# Fitting antibody loops to a MoaD/ThiS family protein

How does an antibody cover a surface where oily and charged groups lie side by side? On this MoaD/ThiS family protein, from unclassified candidate division NC10, strands expose leucine, valine and phenylalanine among acidic and basic residues, and the adjoining loops add histidines and asparagines. A binder must bury the nonpolar groups while giving polar ones partners to replace the water they lose.

All structures and binding outcomes described here came from computation, and none was measured experimentally.

Target sequence: MARVRFLGLVRDWMRCSSLEADADSLREILRAMREKGGWRLEEKAFRNGDRPIPEMEFLVNGHNVRFLQGVDTALKPEDEVVVFLHRSWAEVPFM

Starting antibody Fv: VH: QVQLVQSGAEVKKPGSSVKVSCKASGGTFPYYFIHWVRQAPGQGLEWIGRILPIFDLTNYNQKFKGRATITADKSTSTAYMELSSLRSEDTAVYYCARSDVLNETVMDYWGQGTLVTVSS VL: QIQLTQSPSSLSASVGDRVTITCSASSSVSRSYWYQQKPGKAPKAWIYYTSKLASGVPSRFSGSGSGTDYTLTISSLQPEDFATYYCQQTYGREETFGGGTKVEIK

A model of the two together, with the target as the first chain:
């Protein structure tokens, strides 16, 4: 099963640090996140029922899906998916 | 612009360890993967591993698992690679390179390289 | 982990020649990346996502492939193209480089 890690604020919204999923694509991971996180997660992280907010980033084995096949990016059981929020460049954090 | 500046050349004895630093400037360091890649004299490129500093997320080439340790210090925008139990075969130029997980995931900026020589 | 075989390991060619370099993976991968390296210098990103040229790379370069077989082609070799070219691919959580192809002047 693919391992999904939730980092930063996404971890707080999911109320867990990880999820194991038998998923063939990122689209199935998104469905699993919504089922686990419920309406609270959906309110914060999704628009129009199933579209993640643009600040949410997804890495498959260290590679951003925006430069792959997006939600249709294929997954294998040994894959690692990392989900986090990126702060916009215009709001670079006070670190 | 993005710059990666590495620590200076090192000469080490077999069995010891080396720790190479890579200081990044420009861009948002915590959201870069910093990769470590080595090249022995006259040889090809060999990927060692990477770190995503914001989350201390690491991945290693299995060949180096147990010998290589990759860390980062977000407060100084510096990544480190430590290689232990050195042998003569570890003599190489060690590069750091970044990939930007927000825009590009290819290794687009490289450090100048650090020569590590392992000899008795 | 996958193995990448670049062919040829070296070649000699004249200015104006068409040059093709291949990278074959031991398992199917979804994309390939290419780097150019000149002696004494760090590698430069050259082609990413199989066919997209990095900024500043001349249009005489092209990349293609799918599955296990990927190519880098130079349509008309120029003096500044003499270098070593490396393919790189992702499989699982690891990145792997090919052995390199040295392109030399004939």

The prefixes H: and L: mark the antibody's heavy and light chains, each numbered sequentially, and unprefixed residues belong to the target. Each design was made from the running best and compared with it.

## 1. L:R93Y

The mutation L:R93Y greatly reduced predicted binding. In the starting design, L:Arg93 of CDR-L3 lay against the target's Glu80. The variant could not be placed reliably, so the tyrosine's contacts are unknown, although a broad, rigid ring may fit poorly where a flexible chain had been. The starting design remained the running best.

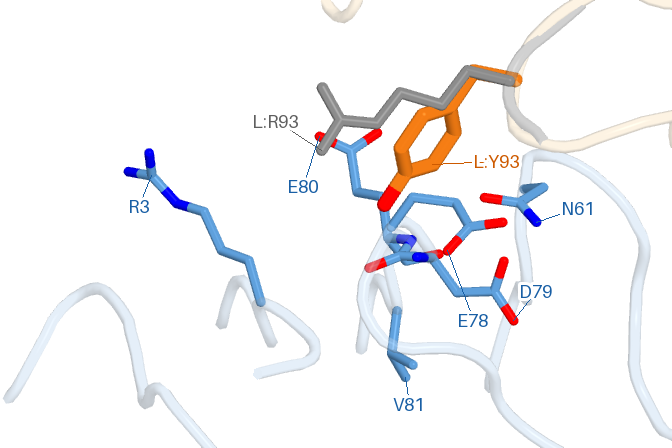
L:R93Y laid onto the earlier pose near Arg3, Asn61 and Glu80, with the old side chain gray, the new one orange and target residues blue. Only one of the repeated predictions is pictured each time, with dashes for its possible hydrogen bonds; the text follows the consensus of the predictions, so the two can differ.

## 2. H:L102F

Predicted binding was sharply reduced by H:L102F. In CDR-H3, H:Leu102 had rested against Glu57 and His86 while its backbone hydrogen-bonded to Arg66. No dependable pose emerged with phenylalanine. Both side chains are nonpolar, so size or shape was the likelier problem, and leucine was kept.

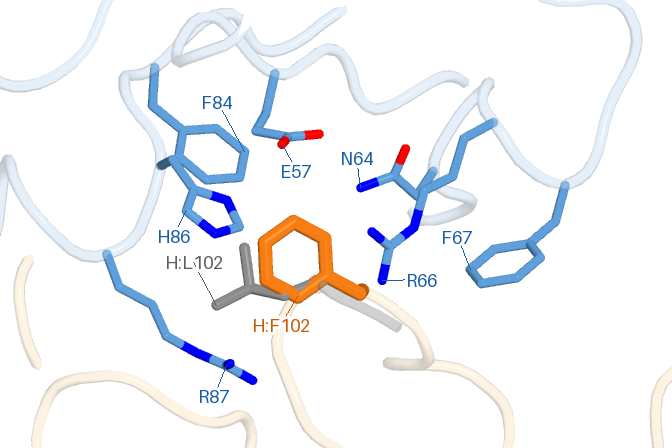
H:L102F beside the target's Glu57, Arg66, Phe84 and His86.

## 3. H:T28F and H:Y31L

Together, H:T28F and H:Y31L in CDR-H1 left predicted binding much reduced. H:Thr28 had no lasting target contact, whereas H:Tyr31 leaned on the rings of Phe84 and His86. The variant's pose was uncertain. Lost aromatic packing is a plausible cause, but the pair could not be separated, and neither mutation was retained.

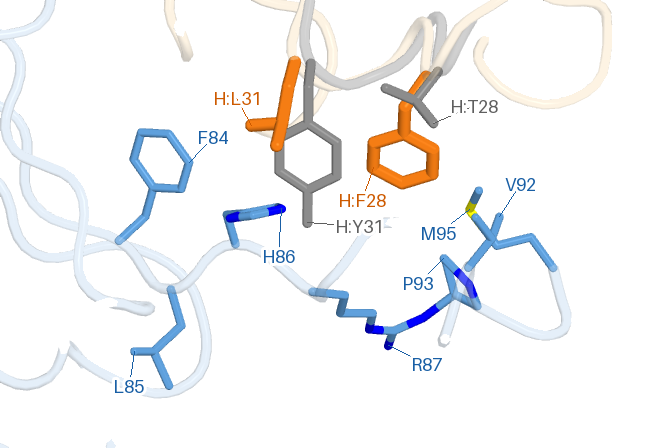
H:Y31L and H:T28F laid onto the earlier pose, with Phe84, His86 and Arg87.

## 4. H:P30R

With H:P30R, predicted binding improved. Proline at this CDR-H1 position had made no steady contact, while arginine reached Trp89 and Ala90. Its long side chain probably extended the interface, though removing proline's backbone constraint may also have helped. This design became the running best.

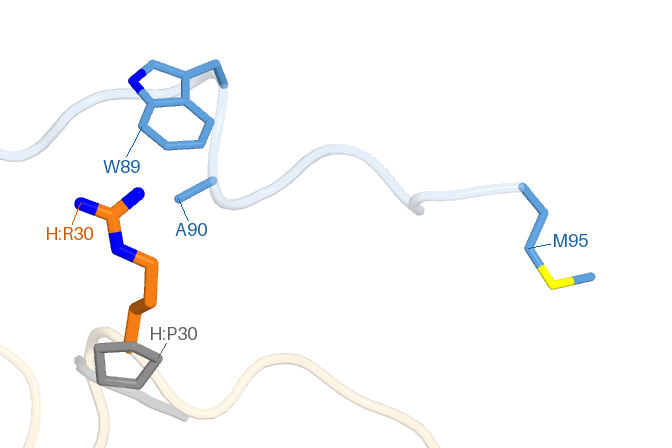
H:P30R near the target's Trp89, Ala90 and Met95.

## 5. H:R30Q and L:Y91V

Combining H:R30Q with L:Y91V reduced predicted binding by a wide margin. H:Arg30 had touched Trp89 and Ala90, and L:Tyr91 in CDR-L3 had both packed against and hydrogen-bonded to Glu78. Glutamine is shorter than arginine, and valine lacks tyrosine's ring and hydroxyl, so either could have been costly. The variant had no trustworthy pose and was dropped.

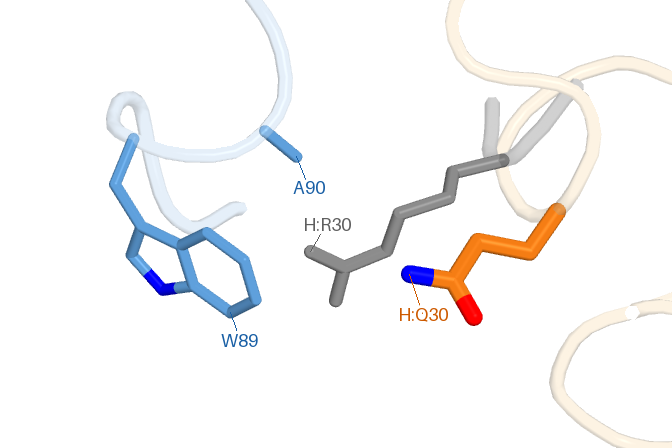
H:R30Q laid onto the earlier pose beside Trp89 and Ala90.

## 6. H:F29S

The CDR-H1 mutation H:F29S improved predicted binding. Neither phenylalanine nor serine held a contact with the target, but the neighbouring H:Arg30 gained a salt bridge to Glu91. The effect was presumably indirect, with the smaller residue letting the loop settle differently. H:Ser29 joined H:Arg30 in the running best.

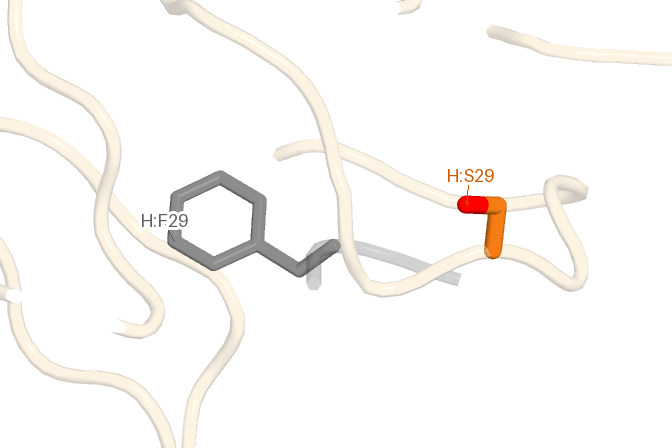
H:F29S, with the old binder laid onto the new pose and no target residue close enough to draw.

## 7. H:Y31N

Predicted binding was strongly reduced with H:Y31N. In the running best, H:Tyr31 packed against Phe84 and His86 and hydrogen-bonded to the backbone of Arg87. Asparagine gave up these contacts and touched Trp89 instead. A small amide apparently could not replace a ring that offered both packing surface and a distant hydroxyl, so tyrosine stayed.

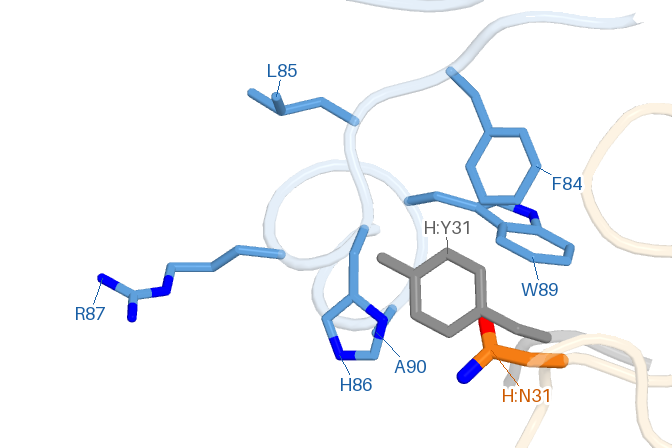
H:Y31N among the target's Phe84, His86, Arg87 and Trp89.

## 8. L:R31H

L:R31H left predicted binding essentially unchanged. L:Arg31 of CDR-L1 had lain across His63 and Leu68, whereas histidine only grazed Leu68. The salt bridge from H:Arg30 to Glu91 also disappeared, which suggests that neither it nor the fuller packing was essential. The running best stayed as it was.

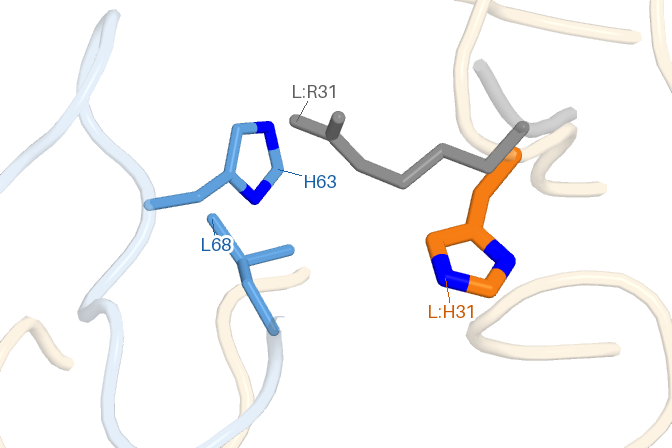
L:R31H next to the target's His63 and Leu68.

## 9. L:Y49V

After L:Y49V, predicted binding was about the same. The CDR-L2 tyrosine had met Phe67, but valine made no consistent contact. Elsewhere, L:Arg31 gained a hydrogen bond to the backbone of Phe67, and H:Arg30 lost its salt bridge to Glu91. Gains and losses may have balanced, and the mutation was not carried forward.

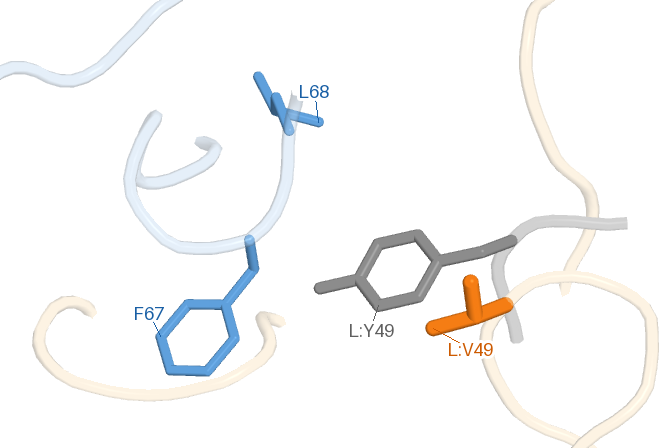
L:Y49V with the target's Phe67 and Leu68.

## 10. L:Y91D and L:G92M

The adjacent CDR-L3 mutations L:Y91D and L:G92M reduced predicted binding. Aspartate lost the tyrosine's contact with Glu78. Methionine touched Glu78 in its place and kept the backbone hydrogen bond that glycine had made to Asn61, while the H:Arg30 salt bridge was lost. A carboxylate near an acidic loop may have been unfavourable, but neither mutation was tested alone. Both were discarded.

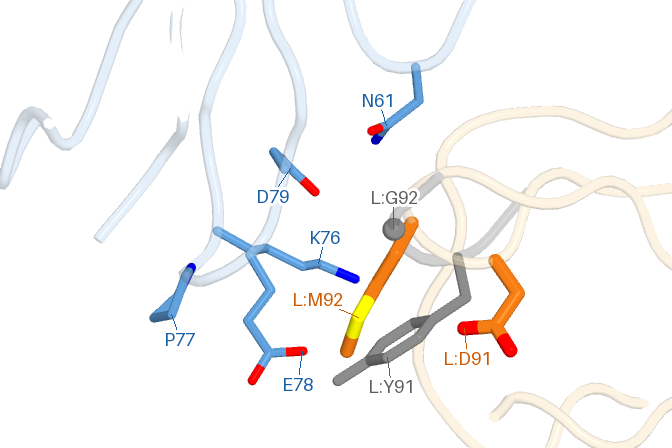
L:G92M and L:Y91D near the target's Asn61, Glu78 and Asp79.

## 11. L:R31G

The design carrying L:R31G showed no appreciable change in predicted binding. Glycine has no side chain, and the arginine's contacts with His63 and Leu68 vanished. As with histidine, the inference is that arginine contributed little overall despite touching the target. The running best kept L:Arg31.

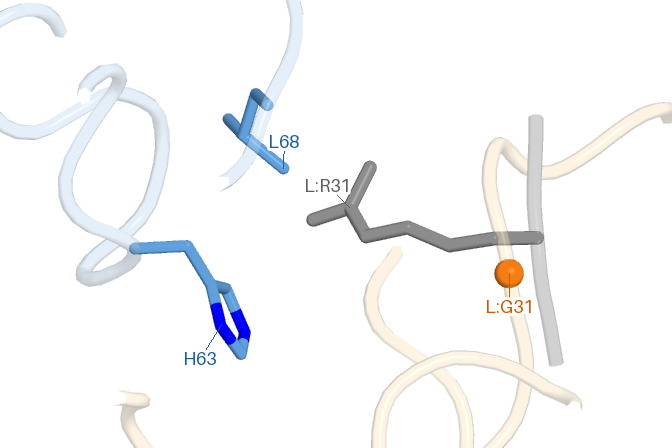
L:R31G opposite the target's His63 and Leu68.

## 12. H:L57F and L:R31F

Predicted binding improved when H:L57F was paired with L:R31F. In CDR-H2, H:Leu57 had contacted Arg5 and Val82, and phenylalanine kept both while also reaching Leu7 and Glu80. L:Phe31 covered His63 and Leu68, as arginine had. Elsewhere, H:Phe55 gained contact with Gly8, and L:Tyr49 formed a hydrogen bond to His63 as L:Glu95 lost its own.

Wider coverage of the strands by a flat ring is an attractive explanation, but the credit cannot be divided between the mutations. Both entered the running best.

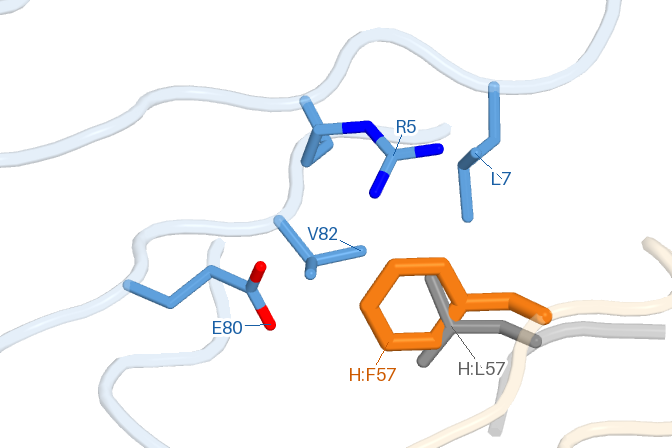
H:L57F against the target's Arg5, Leu7, Glu80 and Val82.

## 13. H:N59Y and L:Y91N

H:N59Y with L:Y91N greatly reduced predicted binding. H:Asn59 in CDR-H2 had hydrogen-bonded to Glu80, and L:Tyr91 had bonded to and rested on Glu78. Disturbing the partners of these acidic residues may explain the loss, but without a reliable pose the new contacts were unknown. Neither mutation was kept.

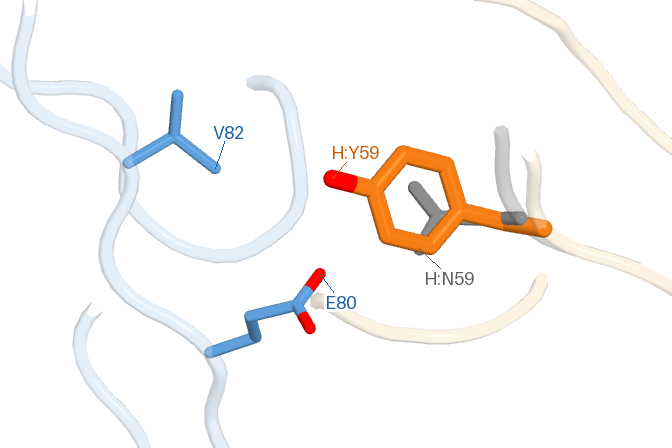
H:N59Y laid onto the earlier pose near Glu80 and Val82.

## 14. H:V101Y

A large reduction in predicted binding followed H:V101Y. The CDR-H3 valine had sat on Leu59 and Phe84, with a backbone hydrogen bond to Asn64. With tyrosine the pose shifted, and the new residue merely brushed Asp12. H:Phe33 lost contact with Gly62, H:Asn59 with Glu80, and H:Leu102 with Glu57. The nonpolar patch probably had too little room for the ring, and valine was retained.

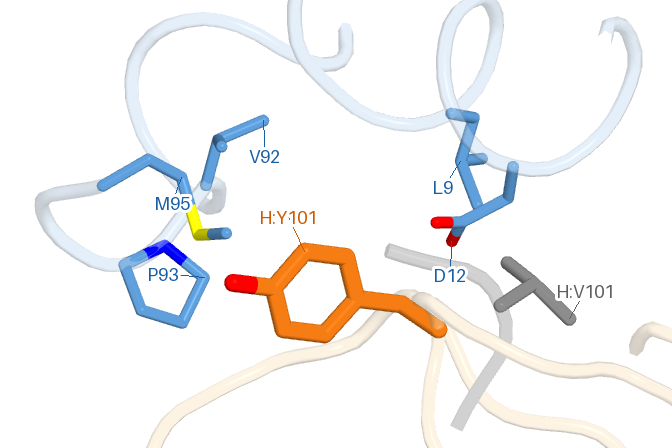
H:V101Y with Leu9, Asp12 and Pro93, the old binder laid onto the new pose.

## 15. H:I54H

Predicted binding was effectively unchanged by H:I54H. Neither residue at this CDR-H2 position engaged the target steadily, which may explain the tolerance. L:Tyr49 picked up a contact with Leu68 to no evident benefit, and the running best stood.

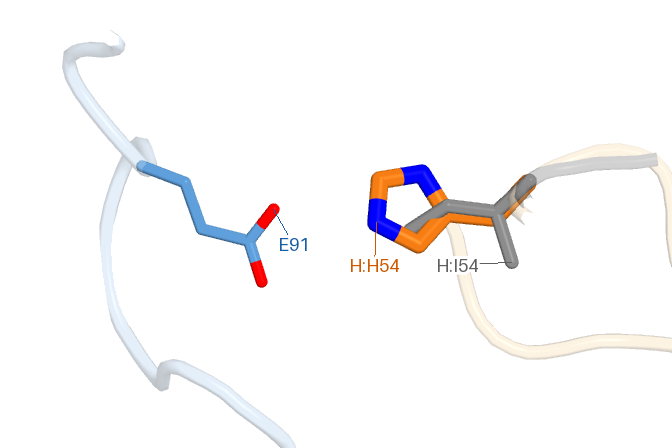
H:I54H with the target's Glu91.

## 16. H:R30N and L:S28W

The pair H:R30N and L:S28W sharply reduced predicted binding. Asparagine lost the arginine's packing and salt bridge with Glu91. In CDR-L1, L:Ser28 had made a backbone hydrogen bond to Lys76, which tryptophan scarcely reached. L:Tyr49 also lost its hydrogen bond to His63, and L:Tyr91 its contacts with Glu78. With losses on both chains, neither mutation could be singled out, and both were dropped.

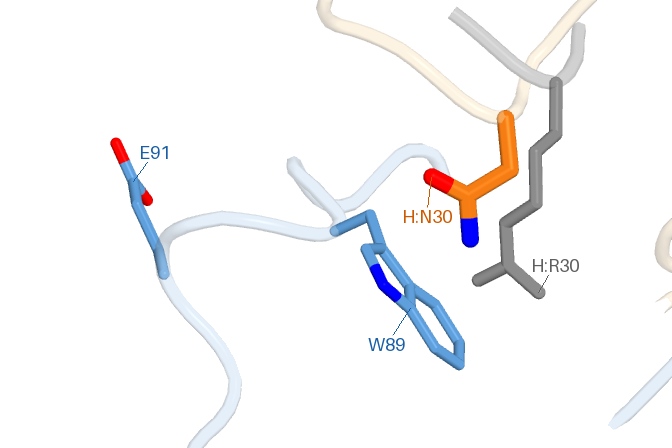
H:R30N near the target's Trp89 and Glu91.

## 17. L:R93S

With L:R93S, predicted binding stayed roughly level. L:Arg93 had formed a salt bridge to Glu80 but also lay near the positive Arg3. Serine still touched Glu80, without either charge interaction, so the lost attraction and the relieved repulsion may have cancelled. This suggests that tyrosine fared badly here because of its bulk more than its lack of charge. The running best kept arginine.

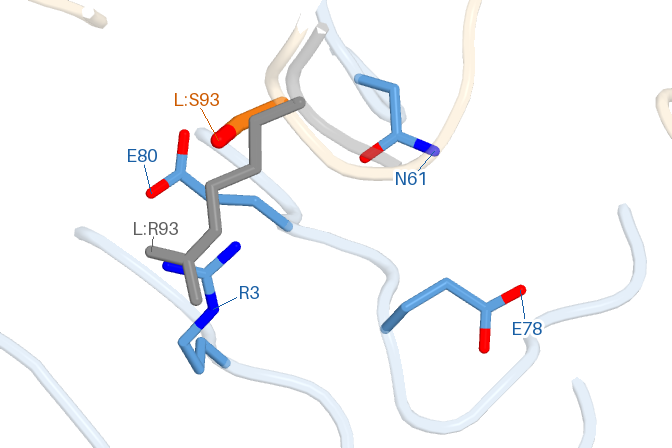
L:R93S among the target's Arg3, Asn61, Glu78 and Glu80.

## The best design and what this target wants

Design 12 ranked best overall, carrying H:F29S, H:P30R, H:L57F and L:R31F. Its predicted binding was greatly improved over the start, and its interface was modelled with confidence.

Final sequence: VH: QVQLVQSGAEVKKPGSSVKVSCKASGGTSRYYFIHWVRQAPGQGLEWIGRILPIFDFTNYNQKFKGRATITADKSTSTAYMELSSLRSEDTAVYYCARSDVLNETVMDYWGQGTLVTVSS VL: QIQLTQSPSSLSASVGDRVTITCSASSSVSFSYWYQQKPGKAPKAWIYYTSKLASGVPSRFSGSGSGTDYTLTISSLQPEDFATYYCQQTYGREETFGGGTKVEIK

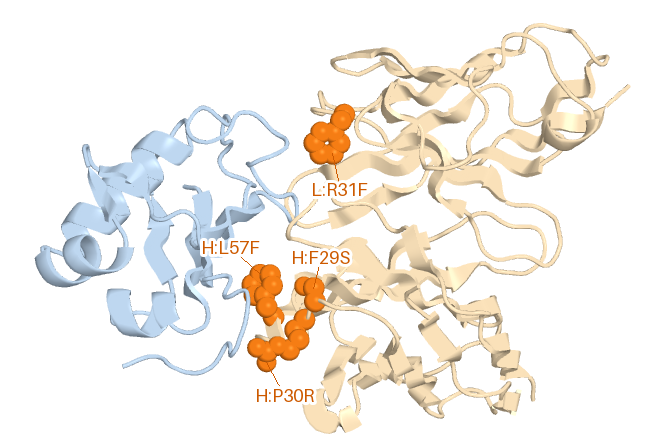
The whole final complex, with the target pale blue, the binder pale orange and side chains that differ from the start as orange spheres.

The predictions favor closely fitted nonpolar side chains over the target's strands. Compact H:Val101 sat on Leu59 and Phe84, aliphatic H:Leu102 met Glu57, Phe84 and His86, and aromatic H:Tyr31 spanned Phe84 and His86 while bonding to the Arg87 backbone. H:Phe33, H:Phe55 and H:Phe57 extended this cover, although the benefit of H:Phe57 was seen only together with L:Phe31. In CDR-H1, a long, basic residue at H:30, within reach of Glu91, and a small serine at H:29 were preferred.

They also favor keeping partners for the target's polar groups: L:Tyr33, L:Tyr49 and L:Thr90 for His63, the L:Gly92 backbone for Asn61, L:Tyr91 for Glu78 and H:Asn59 for Glu80. This advice is less certain, since it rests mostly on modelled contacts and paired mutations, and L:Tyr49 could give way to valine. Positions L:31 and H:54 also tolerated change, and L:93 accepted serine.

The changes to avoid, according to the predictions, are aromatic rings at H:101, H:102 or L:93 and loss of the tyrosine at H:31. On this surface, a ring appeared useful only where there was room for it.